Interviewer: The target is a twin-arginine translocation pathway signal protein from Paracoccaceae, possibly just one domain of it. Its sequence is: MIAAPLALLAATGIAAAQDTGDSMDAMSMATASGMFEGRSNHVSSGGVNIVVDNDRAFVVLGEDFMLDGGPDPRVAFGNDGTYADGTILGALVSLSGKQVYAVPPTMNVEDYSDVVIWCEVAQVPLAVAMLSQ

The starting design is an 88-residue minibinder: QKIVYIAFPVNQKGDGEWKLIQIVFEYDEKTDELKLIKVVLYKSKKPTKPGETGFDFSPESKDVPFDEVDKDIIKRREREGLRILKRQ

Here is the predicted structure of the unmutated complex.
């Protein structure tokens, strides 16, 4: 009888693959992270994570996020501390606390090294978080 | 009580032009619900064309009634937001 084929099918491959589900969930929680630092004489702190779900990226400001103020703050991206034009995700909803901003599916977050809190009216950064993976 | 927000940029087609909209939900951890609390229409700094990417918001914005966004978009983003918040 077909003991070898059934043992191979019932074998370790399925069990090993089943355990990778937890590893995949852990890996999918964050693909990059950073910590905010103030710019333009502003104070900012707290973390940010980039999270991918169903091929859509999200910018997650941590519970510890804080920005001391600034006019017209916008959530955006940048490179090497410099705001990247055309990357605004929307107005910053709160100066502190956990917030999530969806990234349009046409935007590739891997093109940017930073999350920037951008002052649109003054055209200066208020805070920058350099991302690392 | 902590307040958690999730915001979506929405590029919604209108009369031959795309409109830049931010929809904002507030999450209540105790009830596990997202509540739509704000819909903001932004003026684009440049004319937006169909299929164009990127959101180039200007300082000019206004709160608009919730029916400025298609109900199906709101429902889809609500489900997506809840899924993301529960994975945090």

Where does it sit?

Designer: Its first strand pairs with the target strand around Val100, its helix lies over target Asp53 and Phe58, and a loop reaches toward target Arg74 and Glu120. All structures and binding effects here are computed from modelled interfaces, not measured.

Interviewer: Does Y5E with A7D leave binding unchanged?

Designer: No, predicted binding goes down. Binder Tyr5 and Ala7, in and just after the first strand, make backbone hydrogen bonds to target Lys98, Val100 and Ala102. With two acids there, the binder shifts and those bonds disappear, along with Tyr5's packing. Charge probably suits this largely nonpolar stretch poorly.

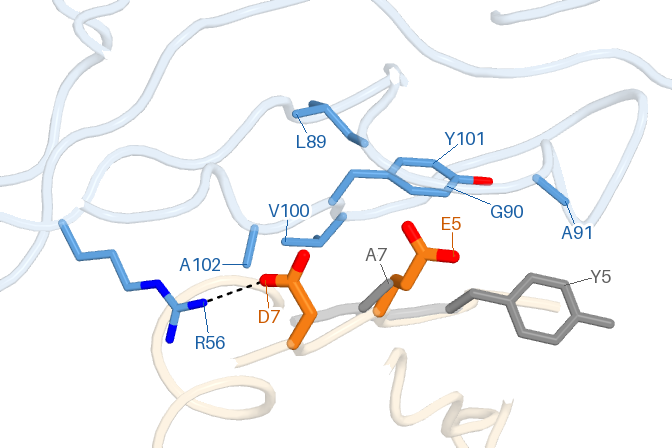
Y5E and A7D near target Val100, Tyr101 and Ala102, with old side chains gray, new ones orange and target residues blue. The close-ups each come from a single predicted structure, whose polar contacts are dashed; a bond that most other predictions lack is treated as absent in the text.

Interviewer: If we introduce V24W and I84Y, should we expect improvement?

Designer: No, expect a steep decline. Binder Val24, on the third strand, rests on target Val93, and helix residue Ile84 on target Asp53 and Phe58. The variant has no reliable modelled placement, so crowding by either larger side chain is only a guess.

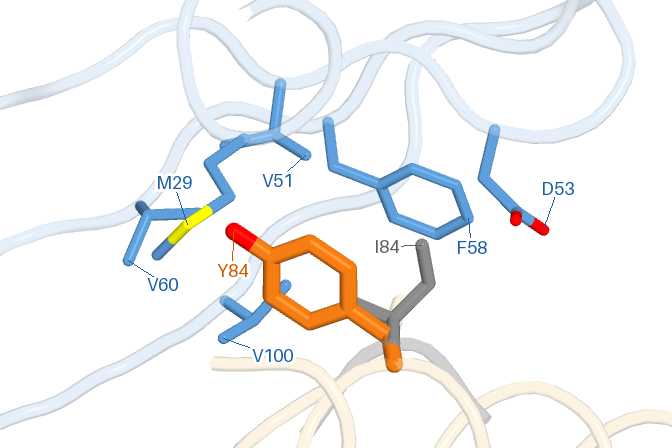
I84Y laid onto the earlier pose, near target Asp53, Phe58 and Val100.

Interviewer: After D56M and P59D, does binding go down?

Designer: Yes, sharply, in the prediction. In the binder's loop, Met56 trades an unfavorable approach to target Asp85 for contact with Gly86. But Asp59 puts a negative charge beside target Glu120, where proline had packed, and the pose moves. That repulsion may contribute.

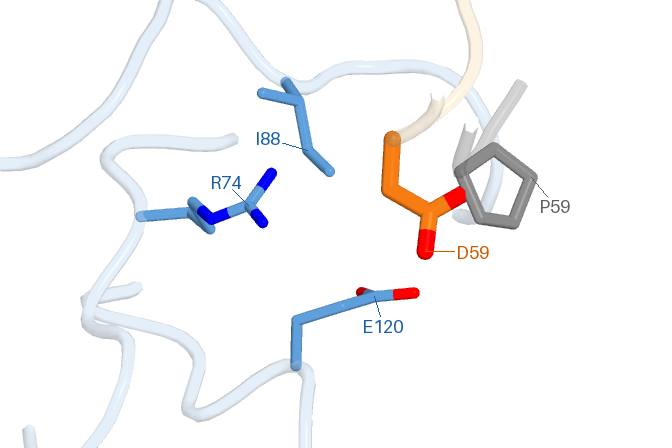
P59D near target Arg74, Ile88 and Glu120.

Interviewer: How does R87K stack up against the working design?

Designer: Ahead in predicted binding, so it becomes the working design. Either residue at this helix position forms a salt bridge with target Asp53, and binder Gln88 loses contact with target Lys98. The contacts don't explain the gain.

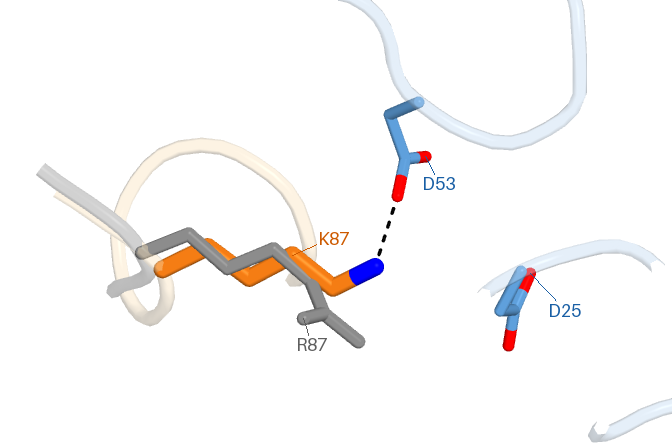
R87K near target Asp25 and Asp53.

Interviewer: Does D56N with K87R leave binding unchanged?

Designer: No, computed binding falls. Binder Asn56 gains a hydrogen bond to the backbone of target Gly86, where aspartate has no steady partner, and Arg87 keeps the bridge to target Asp53. Undoing the previous mutation plausibly accounts for the loss, though Asn56 could share in it.

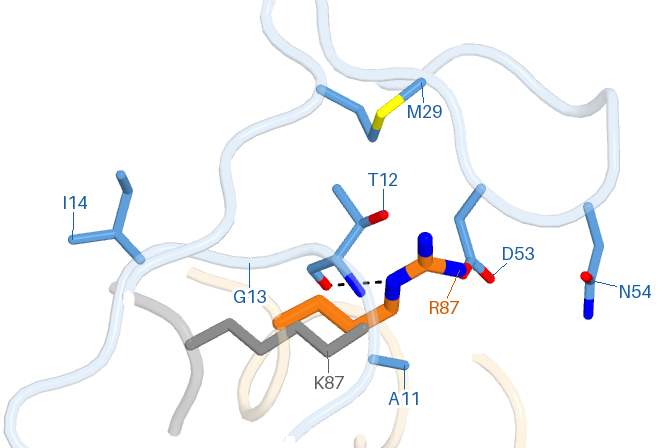
K87R near target Met29, Asp53 and Asn54.

Interviewer: Should we expect Y5F to improve the binder?

Designer: No, expect a decline. Binder Phe5 still lies against target Val93, Ser94 and Gln99, but loses the backbone bond to Lys98. Elsewhere, binder Tyr42 loses its hydrogen bond to target Ala91. Removing the hydroxyl may subtly change how the strand sits.

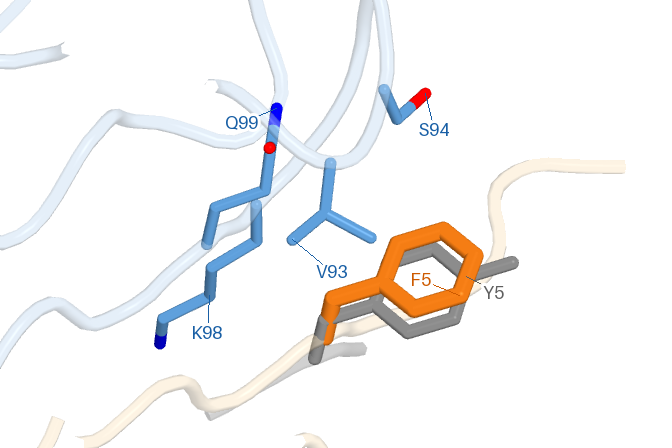
Y5F near target Val93, Ser94, Lys98 and Gln99.

Interviewer: Does binding drop with Y5L?

Designer: Yes, it is predicted to drop. Binder Leu5 keeps the backbone bond to target Val100 but loses the one to Lys98, and all of tyrosine's packing. Neither a greasy side chain nor a bare ring seems to replace tyrosine here.

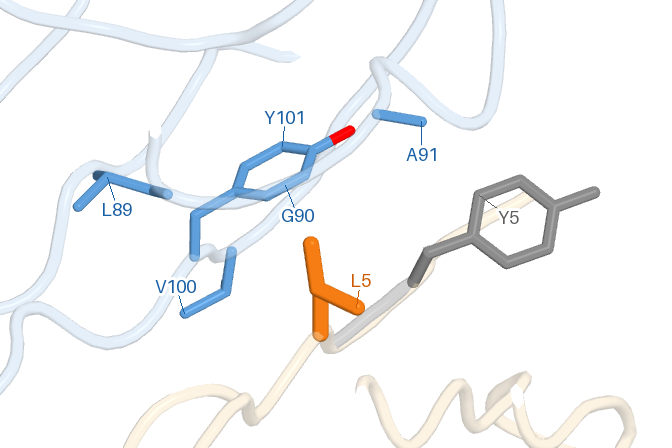
Y5L near target Ala91, Val100 and Tyr101.

Interviewer: How does I6N with I84F compare?

Designer: It comes out ahead in the model, and both mutations join the working design. Binder Ile6 only leans on target Val100, whereas Asn6 hydrogen-bonds to the backbone of target Leu89, pairs with Val100 and Ala102, and packs against Tyr101. Binder Phe84 extends isoleucine's contacts to target Val51, Val60 and Val100, a nonpolar patch that should suit a ring. The pose shifts too, moving binder Val4 into Tyr5's former place on target Val93 and Gln99. Neither mutation can take sole credit.

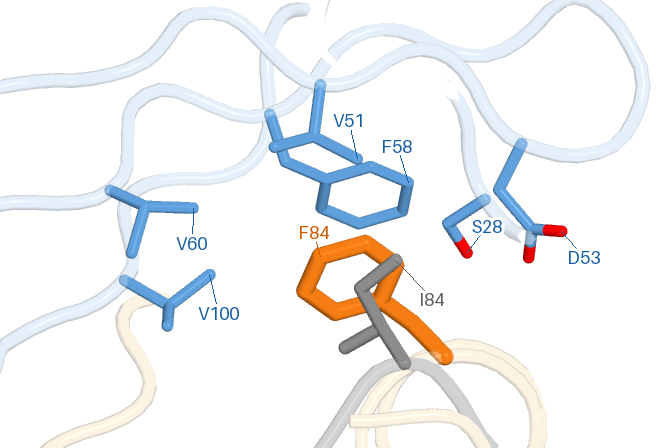
I84F near target Val51, Asp53, Phe58, Val60 and Val100.

Interviewer: Is binding unchanged by F55G with S61Q?

Designer: No, predicted binding weakens. Glycine removes the binder loop's ring from target Pro104, while position 61 has no steady partner either way. Nearby, binder Phe57 loses its hold on target Arg74 and Leu89, and Pro59 leaves target Glu120. The loop may become too flexible.

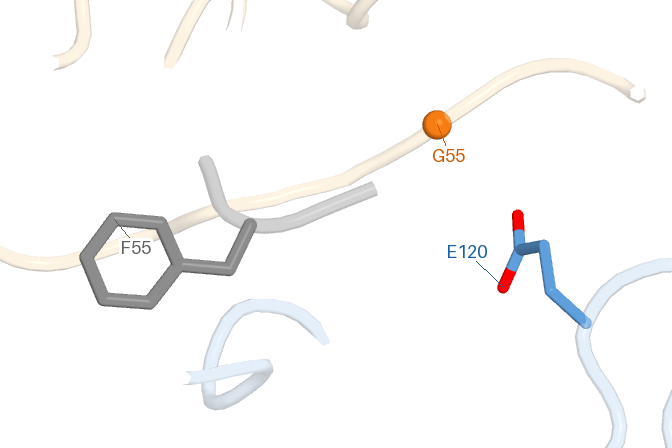
F55G near target Glu120.

Interviewer: Would Y42E with E80A bring an improvement?

Designer: No, expect weaker binding. Binder Glu80, on the helix, forms a salt bridge with target Arg56 and rests against Phe58; alanine does neither. Position 42, on the binder's fourth strand, only grazes target Arg74 before and after. The pose shifts, and the missing bridge is one possible cause.

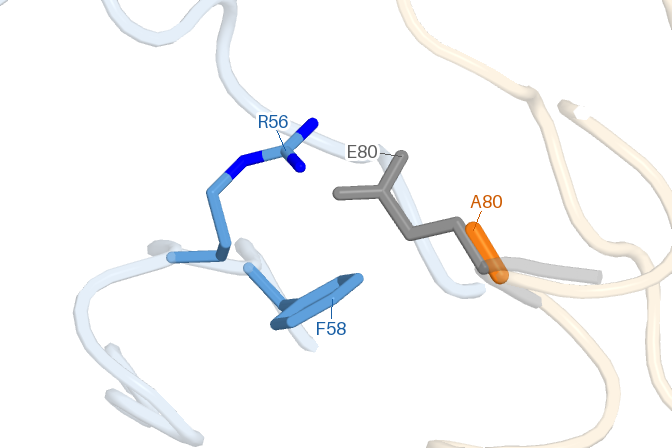
E80A near target Arg56 and Phe58.

Interviewer: Does binding go down after Y42Q and R83K?

Designer: Yes, the predicted fall is large. Binder Tyr42 only brushes target Arg74 and Ala91, and helix residue Arg83 brushes target Asp53 and Asn54. Neither replacement holds a contact. The binder moves, and its loop leaves target Leu89 and Glu120 while gaining Gly86. Such faint original contacts hardly explain a loss this size.

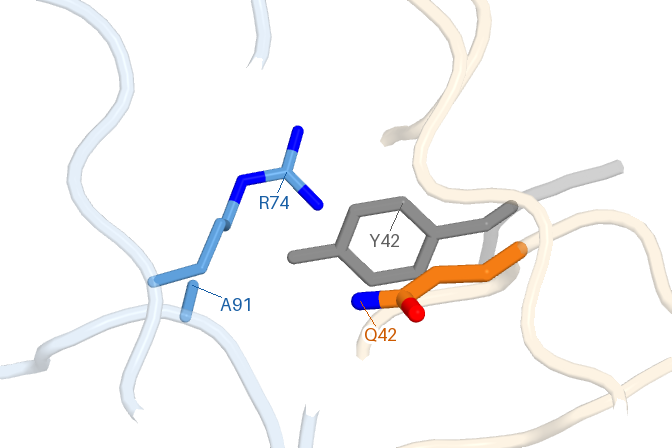
Y42Q near target Arg74 and Ala91.

Interviewer: Where does V4I with E80Q stand against the working design?

Designer: Roughly level in the prediction, so it isn't carried forward. Binder Ile4 reproduces valine's packing and backbone bonds. Binder Gln80 gives up the salt bridge and only skims target Arg56. So that bridge may be dispensable, unless something else compensates.

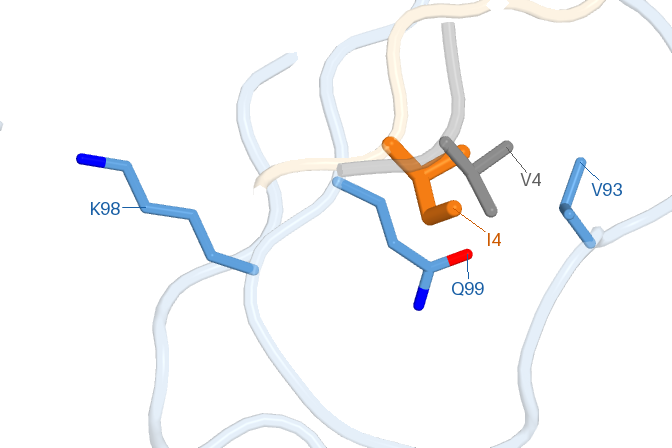
V4I near target Val93, Lys98 and Gln99.

Interviewer: Does N6V with Y42F leave binding unchanged?

Designer: Yes, about unchanged as modelled, and the working design stays. Binder Val6 loses the bond to target Leu89 but keeps the strand pairing and the contact with Tyr101. Binder Phe42 now packs against target Arg74. The pairing may matter more than asparagine's side chain.

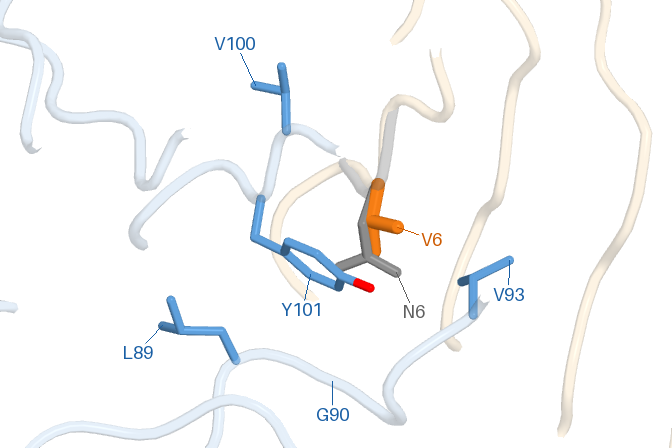
N6V near target Leu89, Val100 and Tyr101.

Interviewer: If we introduce V4P, should the binder improve?

Designer: No, expect no meaningful change, so valine stays. Proline has no amide hydrogen to donate, and binder Pro4 loses the backbone bond to target Lys98. It keeps the bond to Val100 and the packing on Val93 and Gln99, which apparently suffice.

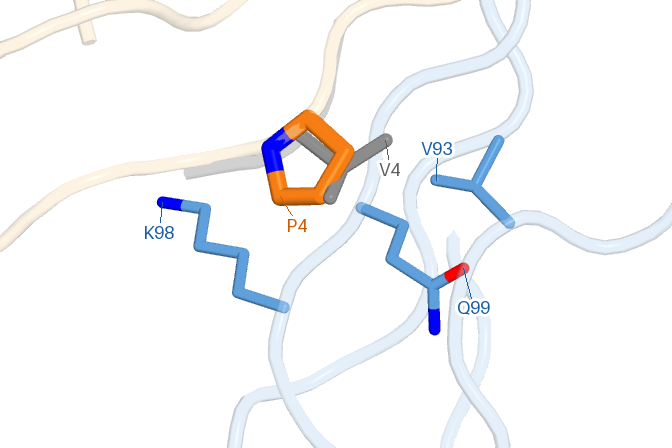
V4P near target Val93, Lys98 and Gln99.

Interviewer: Do P9N and E80H lower binding?

Designer: Yes, according to the prediction. Binder Pro9, in the loop after the first strand, lightly touches target Leu89 and Pro104; asparagine finds no steady partner. Binder His80 replaces the salt bridge to target Arg56 with a hydrogen bond and still contacts Phe58. Since Gln80 seems tolerable without that bridge, losing proline's rigidity may matter.

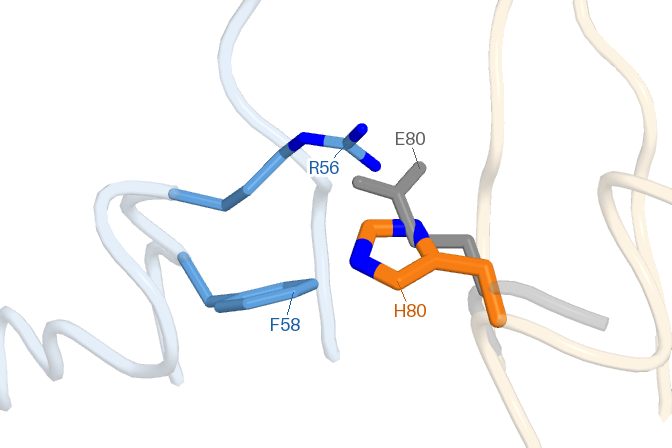
E80H near target Arg56 and Phe58.

Interviewer: How does F55G with F57L stack up?

Designer: Far behind in computed binding. Binder Gly55 again loses target Pro104. Binder Leu57 keeps target Arg74 and Ile88, but not phenylalanine's contacts with Leu89 and Gly90. The pose shifts, and the binder's first strand loses packing too. Together, the two rings probably help seat the whole binder.

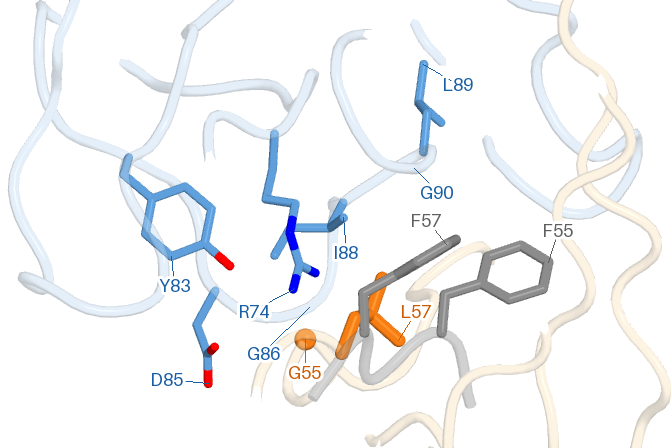
F57L and F55G near target Arg74, Ile88, Leu89 and Gly90.

Interviewer: Which design is best overall?

Designer: The one carrying I6N, I84F and R87K, with a confidently modelled interface and far better predicted binding than the start: QKIVYNAFPVNQKGDGEWKLIQIVFEYDEKTDELKLIKVVLYKSKKPTKPGETGFDFSPESKDVPFDEVDKDIIKRREREGLRFLKKQ

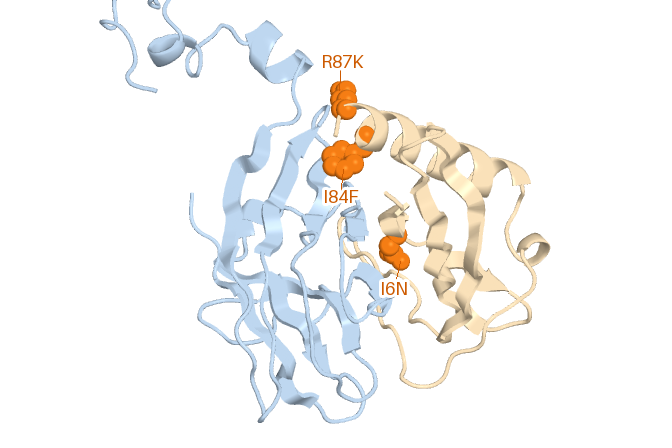
The final complex, with the target pale blue, the binder pale orange and side chains that differ from the start as orange spheres.

Interviewer: What does this target want from a binder?

Designer: The predictions favor binder positions 4 to 6 pairing with the target strand from Lys98 to Ala102. Position 4 accepts valine, isoleucine or proline, and position 6 appears to take asparagine or valine. Tyrosine is favored at 5, though its alternatives are compared only in the earlier pose.

On the binder's helix, they favor Phe84 over the target's nonpolar patch around Phe58, and lysine rather than arginine at 87, facing target Asp53. Glu80 complements target Arg56, but its charge may be optional. In the binder's loop, they favor rings at 55 and 57, against target Pro104 and Ile88 to Gly90.

From paired mutations, the more tentative advice is to avoid acids along the pairing strand or at binder position 59 beside target Glu120, glycine at 55, and tryptophan at 24 combined with tyrosine at 84. The predictions also favor keeping binder Pro9, Arg83 and a ring at 42, despite their light contacts.